A nanobody against a helical site on a phage protein

A tryptophan lay among the helices of the target, a phage protein, in a surface of tyrosines and small nonpolar side chains edged with charges. The binder was a 124-residue nanobody. Nothing here was made or tested; all structures and binding effects are predictions.

Target sequence: MTLFIEKLVTPAGDSLINVPASVQTLKGLGFSDEAAQTLIENATTAAALASTIAARRSAYVSEADPMYLEWQFDGTAEKEKEWRAKVAEIKARYPLPEDK

Starting nanobody: QVQLVESGGGSVQAGGSLRLSCAASGSLSSFNRVAWFRQAPGKGREGVAVIYRGKASVDAVKGRFTISQDNAKNTLYLQMNSLKPEDTAMYYCAASYISYAPIESGGLLEYDYWGQGTQVTVSS

This is the structural model for those sequences.
Amino acid sequence: MTLFIEKLVTPAGDSLINVPASVQTLKGLGFSDEAAQTLIENATTAAALASTIAARRSAYVSEADPMYLEWQFDGTAEKEKEWRAKVAEIKARYPLPEDK
Amino acid sequence: QVQLVESGGGSVQAGGSLRLSCAASGSLSSFNRVAWFRQAPGKGREGVAVIYRGKASVDAVKGRFTISQDNAKNTLYLQMNSLKPEDTAMYYCAASYISYAPIESGGLLEYDYWGQGTQVTVSS
């Protein structure tokens, strides 16, 4: 899978979008080996976080929402507890930095 | 990655007003819920106001606080009027991706992101 840097300012001051996160491309734009590697590492970390966010959002839709609707139909404290437990379990499964 | 940063807190005399701001690094309109919470010394964190899919609700301070959202500035606001010493608390901004939830501000577990908080102190 090819990683992209959404926004980037080159050493020459040019503002670019959707730059491929590769050493070859970044050095061609004037970055040093060290700067290019740092940019690639940052892009990799951002992509992993975005994937975690997407998975959490998908789990809310596929797992928590049906339980919420069941709770609204039944109206019981047990169903509310089950829904809240599912939300907490999803957050634990797909943690974000702020979850501490 | 979304960061929420509150500002606008401070000390004010009873009867005064303050407007809190919460700046987001990502698009606030992408969240299903955005809210203000507060925590007084020795108390648990409680919901104050929420916007859920464009509809505002105020939980704790009926008629004195107003929540609003400016998507062009990517900022959530809490206008606090007629402040009382009991409003003294750390105020937090929160946002959630959760699709379905009660219309009220809800519980703490329903929120995915939190700000660091801004202190409001109301003297008599």

Numbering runs sequentially along each chain, without an antibody scheme. The nanobody's CDR3 loop made nearly all the starting contacts, including those with that tryptophan, the target's Trp83. Each round edited the working design, the best so far, and was compared with it.

Round 1. D112Q replaced a CDR3 aspartate that formed a salt bridge with the target's Arg56 and both hydrogen-bonded to and packed against its Tyr60. Once it was introduced, the nanobody became a far weaker predicted binder, with no reliable pose. The longer, neutral glutamine probably could not reproduce those interactions.

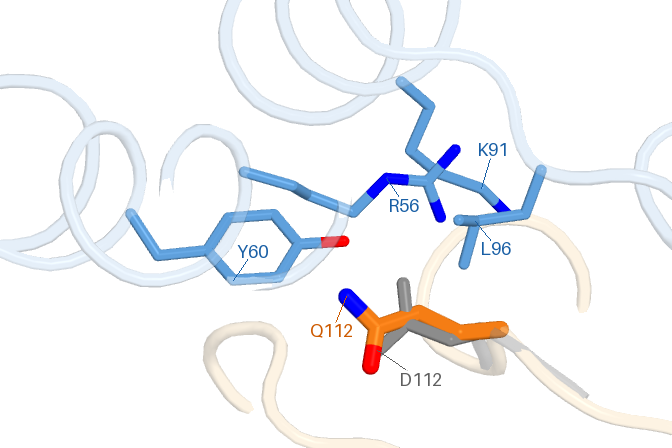
D112Q overlaid on the earlier pose near Arg56 and Tyr60, with the old side chain gray, the new one orange and target residues blue. Each close-up shows one of several predicted models, with close polar atoms joined by dashes; a bond that most other predictions lack is treated as absent in the text.

Round 2. Y111D changed the neighboring tyrosine, whose backbone hydrogen-bonded to the target's Lys91. With it in place, the nanobody was predicted to bind worse, and its placement was uncertain. A backbone contact does not explain this, though the ring may have supported the loop's shape.

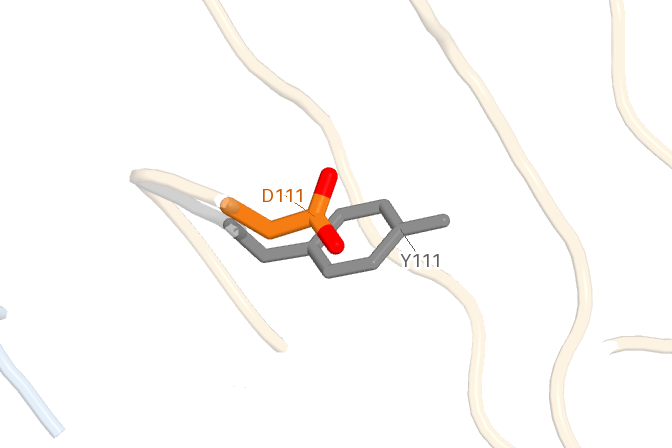
Y111D, with no target residue close enough to draw.

Round 3. D112Y put an aromatic ring in place of the aspartate held by the target's Arg56 and Tyr60. Predicted affinity fell steeply, and no convincing complex emerged. Tyrosine cannot form the salt bridge and was probably too bulky here.

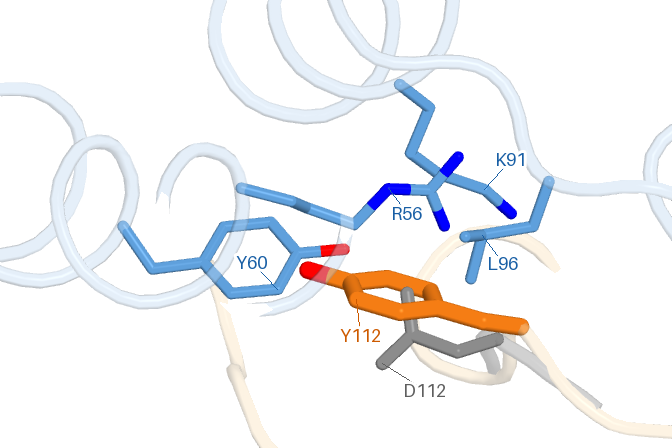
D112Y overlaid on the earlier pose near the target's Arg56 and Tyr60.

Round 4. A101I, L109F and Y113M came together in CDR3. Ala101 had touched the target's Tyr68 and Trp83, Leu109 its Ala88 and Lys91, and Tyr113 its Leu96 and Glu98. The nanobody became a weaker predicted binder, without a dependable pose. Added bulk or the lost tyrosine ring could have been responsible.

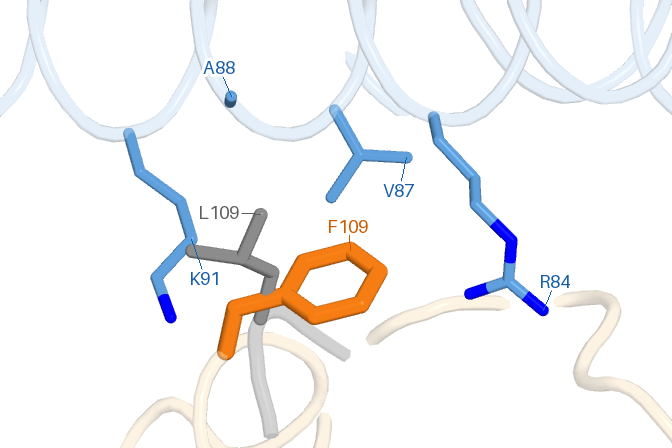
L109F beside the target's Arg84, Val87, Ala88 and Lys91.

Round 5. Y97V, I98M and Y111Q altered three CDR3 positions. Tyr97 had lain against the target's Ile53, Arg57 and Tyr60, Ile98 against its Tyr60, Trp83 and Val87, and Tyr111 had bonded to its Lys91. Modelled binding was worse, with the pose unresolved. Losing two rings may have cost packing, though no edit could be singled out.

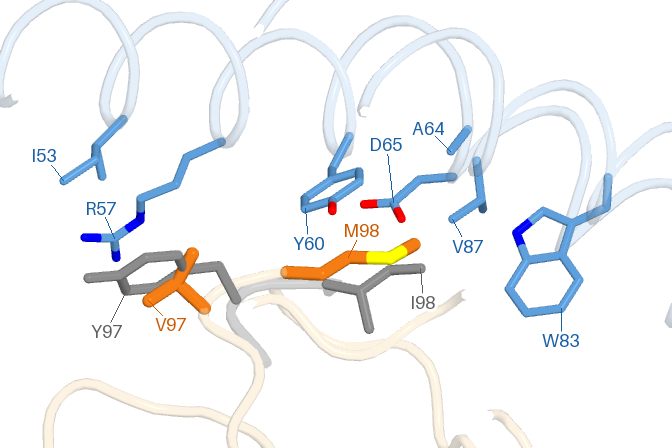
I98M and Y97V overlaid on the earlier pose near the target's Ile53, Tyr60, Trp83 and Val87.

Round 6. Y97D, S99Y and E110A again replaced Tyr97, along with a serine that grazed the target's Val61 and Asp65 and a glutamate that lay on its Trp83 and paired with its Arg84. Predicted affinity dropped sharply, leaving no trustworthy pose. Removing an aromatic contact and a salt bridge together was a plausible cause.

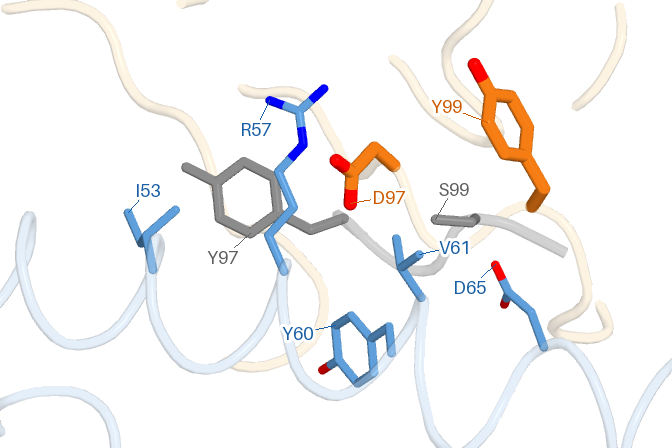
Y97D and S99Y beside the target's Ile53, Arg57, Tyr60, Val61 and Asp65.

Round 7. S30A changed a CDR1 serine that brushed the target's Arg57, while Y97H and S99D changed the CDR3 residues facing its Tyr60 and Asp65. The nanobody became a much weaker predicted binder and could not be placed reliably. Histidine offers less packing surface, and the new aspartate may have repelled the target's Asp65.

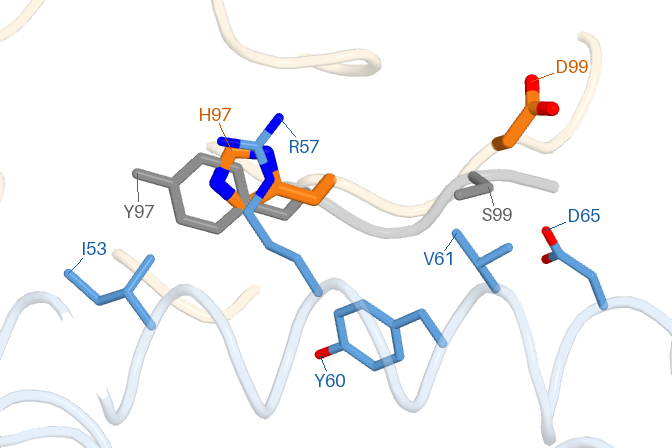
Y97H and S99D overlaid on the earlier pose near the target's Arg57, Tyr60 and Asp65.

Round 8. Y97E, A101W and D112M replaced two partners of the target's Tyr60 and the alanine beside its Trp83. With these in place, predicted binding was far worse and the arrangement uncertain. The loss of Asp112 might have sufficed, judging from rounds 1 and 3.

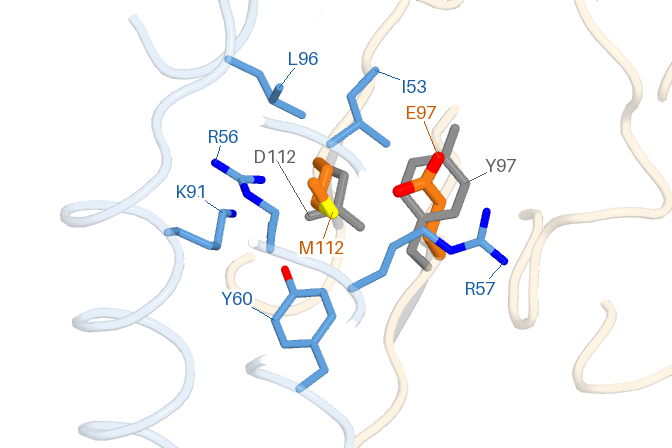
D112M and Y97E overlaid on the earlier pose near the target's Arg56, Arg57 and Tyr60.

Round 9. Y100R, E110S and D112Y replaced a CDR3 tyrosine resting on the target's Asp65 and Tyr68, and both acids paired with its Arg84 and Arg56. Computed affinity fell a long way, with no credible pose. D112Y had done similar damage alone, so little could be inferred about the others.

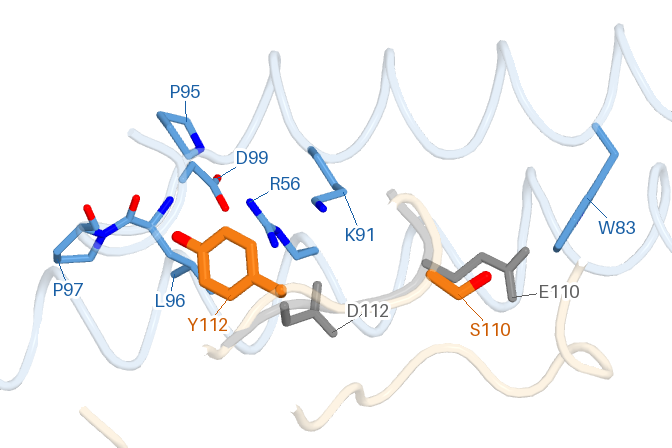
D112Y and E110S overlaid on the earlier pose near the target's Arg56, Trp83 and Lys91.

Round 10. Y97Q, D112T and Y113N put neutral polar groups at two positions contacting the target's Tyr60 and one lying on its Leu96 and Glu98. The nanobody became a far weaker predicted binder, again without a settled pose. Losing two rings and a charge probably removed too much of the interface.

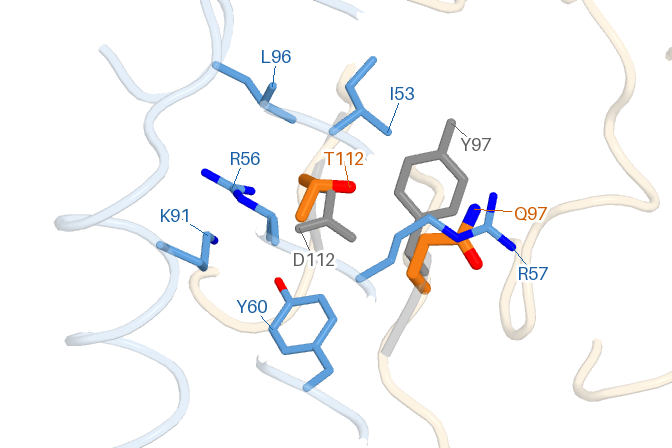
D112T and Y97Q overlaid on the earlier pose near the target's Ile53, Arg56 and Tyr60.

Round 11. D112E lengthened the acid facing the target's Arg56 and Tyr60 by one methylene. With it in place, the nanobody was predicted to bind far worse, and no firm pose was found. Charge alone was evidently insufficient; the site seemed to need aspartate's exact reach.

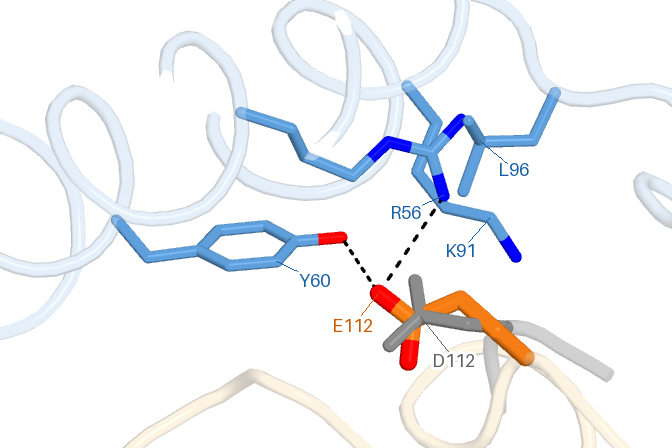
D112E beside the target's Arg56, Tyr60, Lys91 and Leu96.

Round 12. I98V trimmed one carbon from the isoleucine nestled among the target's Tyr60, Trp83 and Val87. Predicted affinity slipped, and the pose became doubtful. Valine may have been too short to fill this hydrophobic patch.

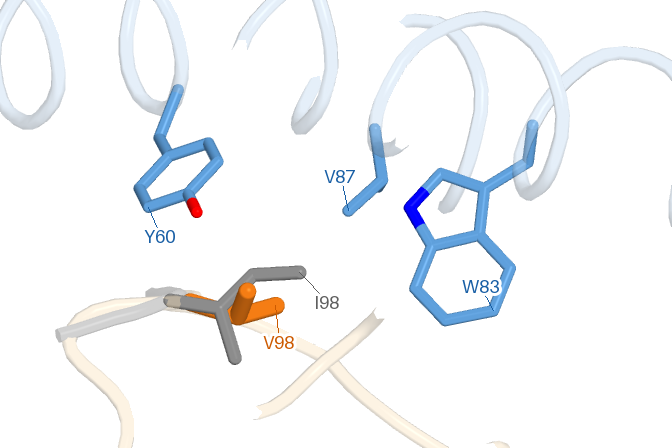
I98V beside the target's Tyr60, Trp83 and Val87.

Round 13. I98L kept the size of that same side chain, between the target's Tyr60, Trp83 and Val87, but moved its branch outward. The nanobody became a tighter predicted binder, and this became the working design. Leucine kept Tyr60 and Val87 but lost Trp83, and the binder's Tyr100 lost its backbone hydrogen bond to the target's Asp65. These contacts do not explain the gain; perhaps leucine's shape suited the loop better.

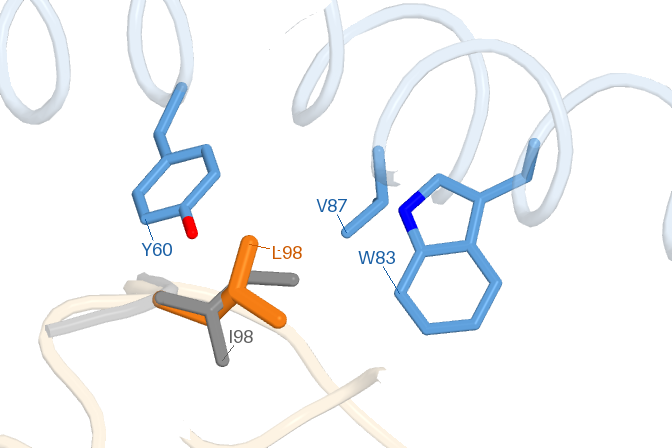
I98L beside the target's Tyr60, Trp83 and Val87.

Round 14. V58Y enlarged a CDR2 residue that had no steady contact with the target. Predicted binding stayed about the same, and the edit was not kept. The tyrosine made no lasting contact either, which probably explains the indifference. Elsewhere, the binder's Leu98 gained the target's Trp83, while its Pro102 lost the target's Tyr68.

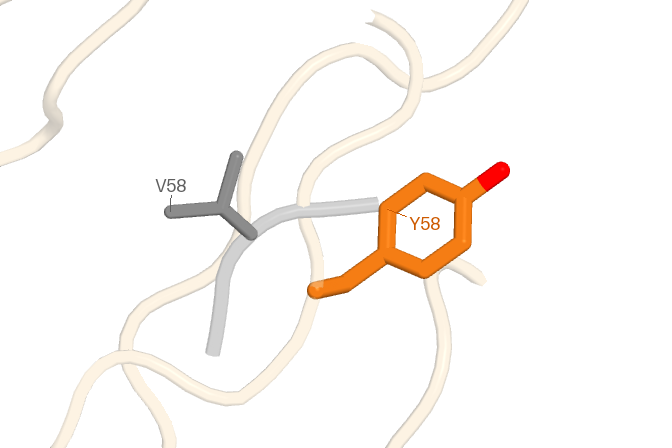
V58Y, with no target residue close enough to draw.

Round 15. Y97R, E110D and D112Y changed the tyrosine beside the target's Arg57 and the acids paired with its Arg84 and Arg56. Modelled affinity fell heavily, with no reliable complex. D112Y was again a likely cause, and the new arginine may have been repelled by the target's arginines.

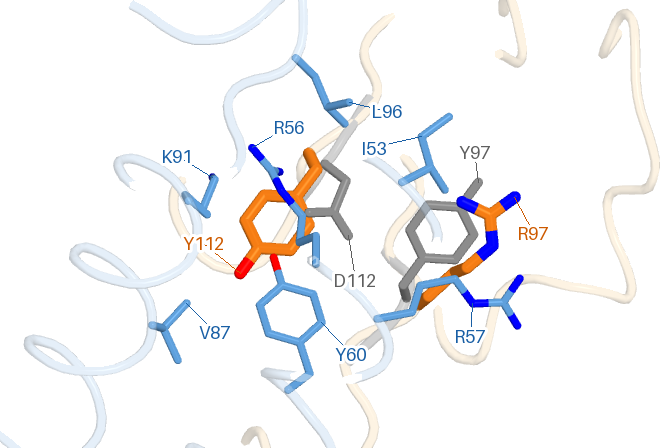
D112Y and Y97R overlaid on the earlier pose near the target's Arg56, Arg57 and Tyr60.

Round 16. Y52R changed a CDR2 residue without steady target contact, and P102T and L109I changed CDR3. Pro102 had packed against the target's Tyr68, Trp71 and Trp83; Leu109 now lay on its Arg84, Val87 and Ala88, with a backbone bond to its Lys91. The nanobody became a tighter predicted binder, and all three edits were carried forward. Arg52 made no steady contact, Thr102 touched the target only lightly, and Ile109 kept all but Arg84. The binder's Gln1 gained a hydrogen bond to the target's Glu98, and the binder's Leu98 regained Trp83. The loop may have settled better, but no single edit could be credited.

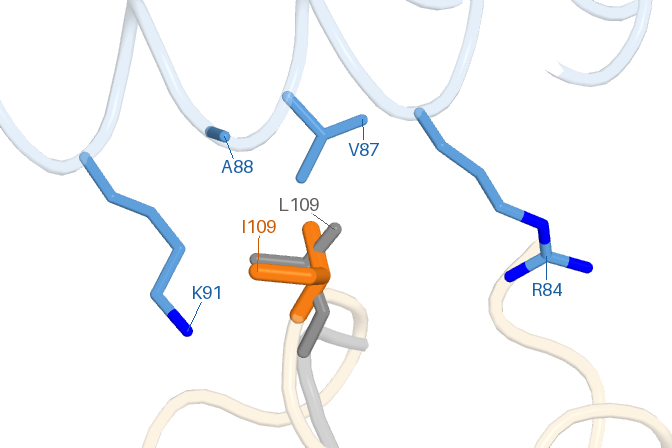
L109I beside the target's Arg84, Val87, Ala88 and Lys91.

Round 17. Y97W and L98F enlarged two residues packed around the target's Tyr60, and E110Q neutralized the partner of its Arg84. With these in place, predicted binding was much worse and the pose ill defined. Crowding, the lost salt bridge or both could account for it.

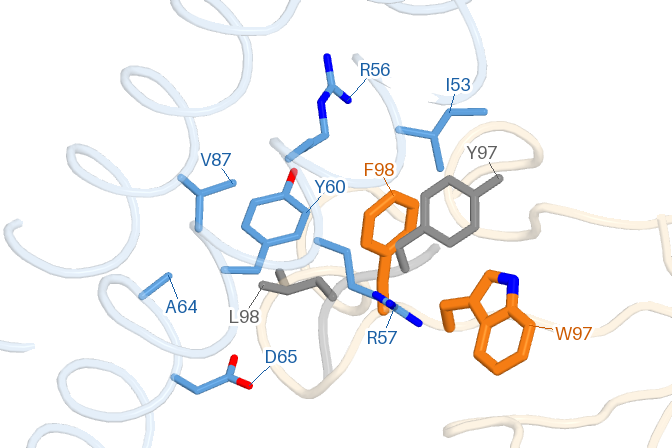
L98F and Y97W beside the target's Ile53, Arg57, Tyr60 and Val87.

Round 18. Y100R, now alone, replaced the ring lying across the target's Asp65, Tyr68 and Leu69. Predicted affinity dropped steeply. Arginine kept only Tyr68, forming no salt bridge with Asp65, and the binder's Gln1 lost contact with the target's Leu49. The position seemed to need packing surface more than a complementary charge.

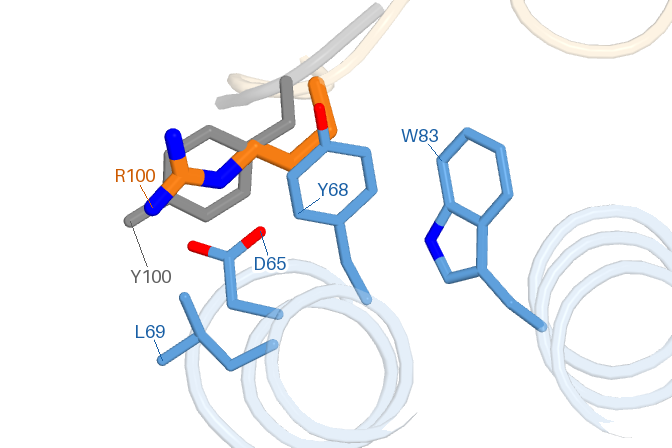
Y100R beside the target's Asp65, Tyr68, Leu69 and Trp83.

Round 19. Y100L put an aliphatic side chain in place of the same ring on the target's Asp65, Tyr68 and Leu69. The nanobody became a weaker predicted binder, though less so than with arginine. Leucine kept all three contacts and made a backbone hydrogen bond to Asp65. The binder's Ala101 and Thr102 gained contacts with the target's Tyr68 and Trp71 respectively, while its Gln1 lost the bond to the target's Glu98. The contacts do not readily explain the decline, but a flat ring may have fitted better.

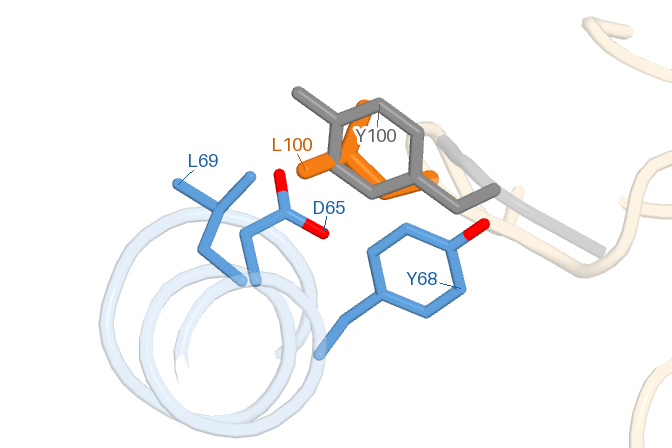
Y100L beside the target's Asp65, Tyr68 and Leu69.

The best design came from round 16 and carried Y52R, I98L, P102T and L109I. It was predicted to bind far better than the starting nanobody, with moderate confidence in its interface.

Final nanobody: QVQLVESGGGSVQAGGSLRLSCAASGSLSSFNRVAWFRQAPGKGREGVAVIRRGKASVDAVKGRFTISQDNAKNTLYLQMNSLKPEDTAMYYCAASYLSYATIESGGLIEYDYWGQGTQVTVSS

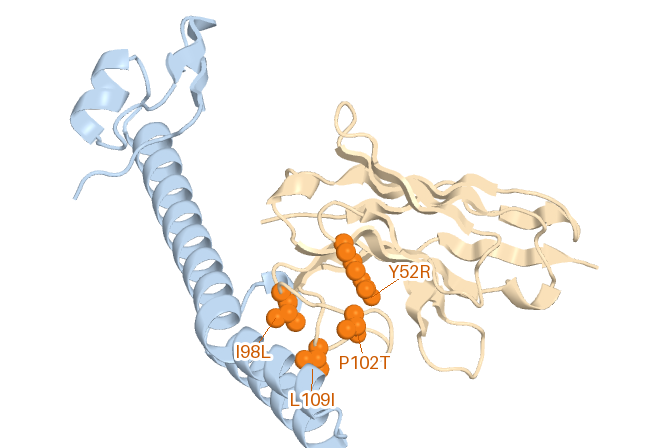
The final complex, with the target pale blue, the binder pale orange and side chains differing from the start as orange spheres.

The predictions favored a CDR3 with aspartate at 112 against the target's Arg56 and Tyr60, leucine at 98 among its Tyr60, Trp83 and Val87, and tyrosine at 100 across its Asp65, Tyr68 and Leu69. The binder's Tyr97, Glu110 and Tyr113 also looked worth keeping, for packing and for the salt bridge to the target's Arg84, although they were changed only in combinations. The backbone at binder positions 108, 109 and 111 held the target's Lys91, while the binder's Ser99 and Ser105 hydrogen-bonded to the target's Asp65 and Arg84. The models argued against replacing Asp112 even with glutamate, shortening position 98, or introducing arginine or leucine at 100 or aspartate at 111.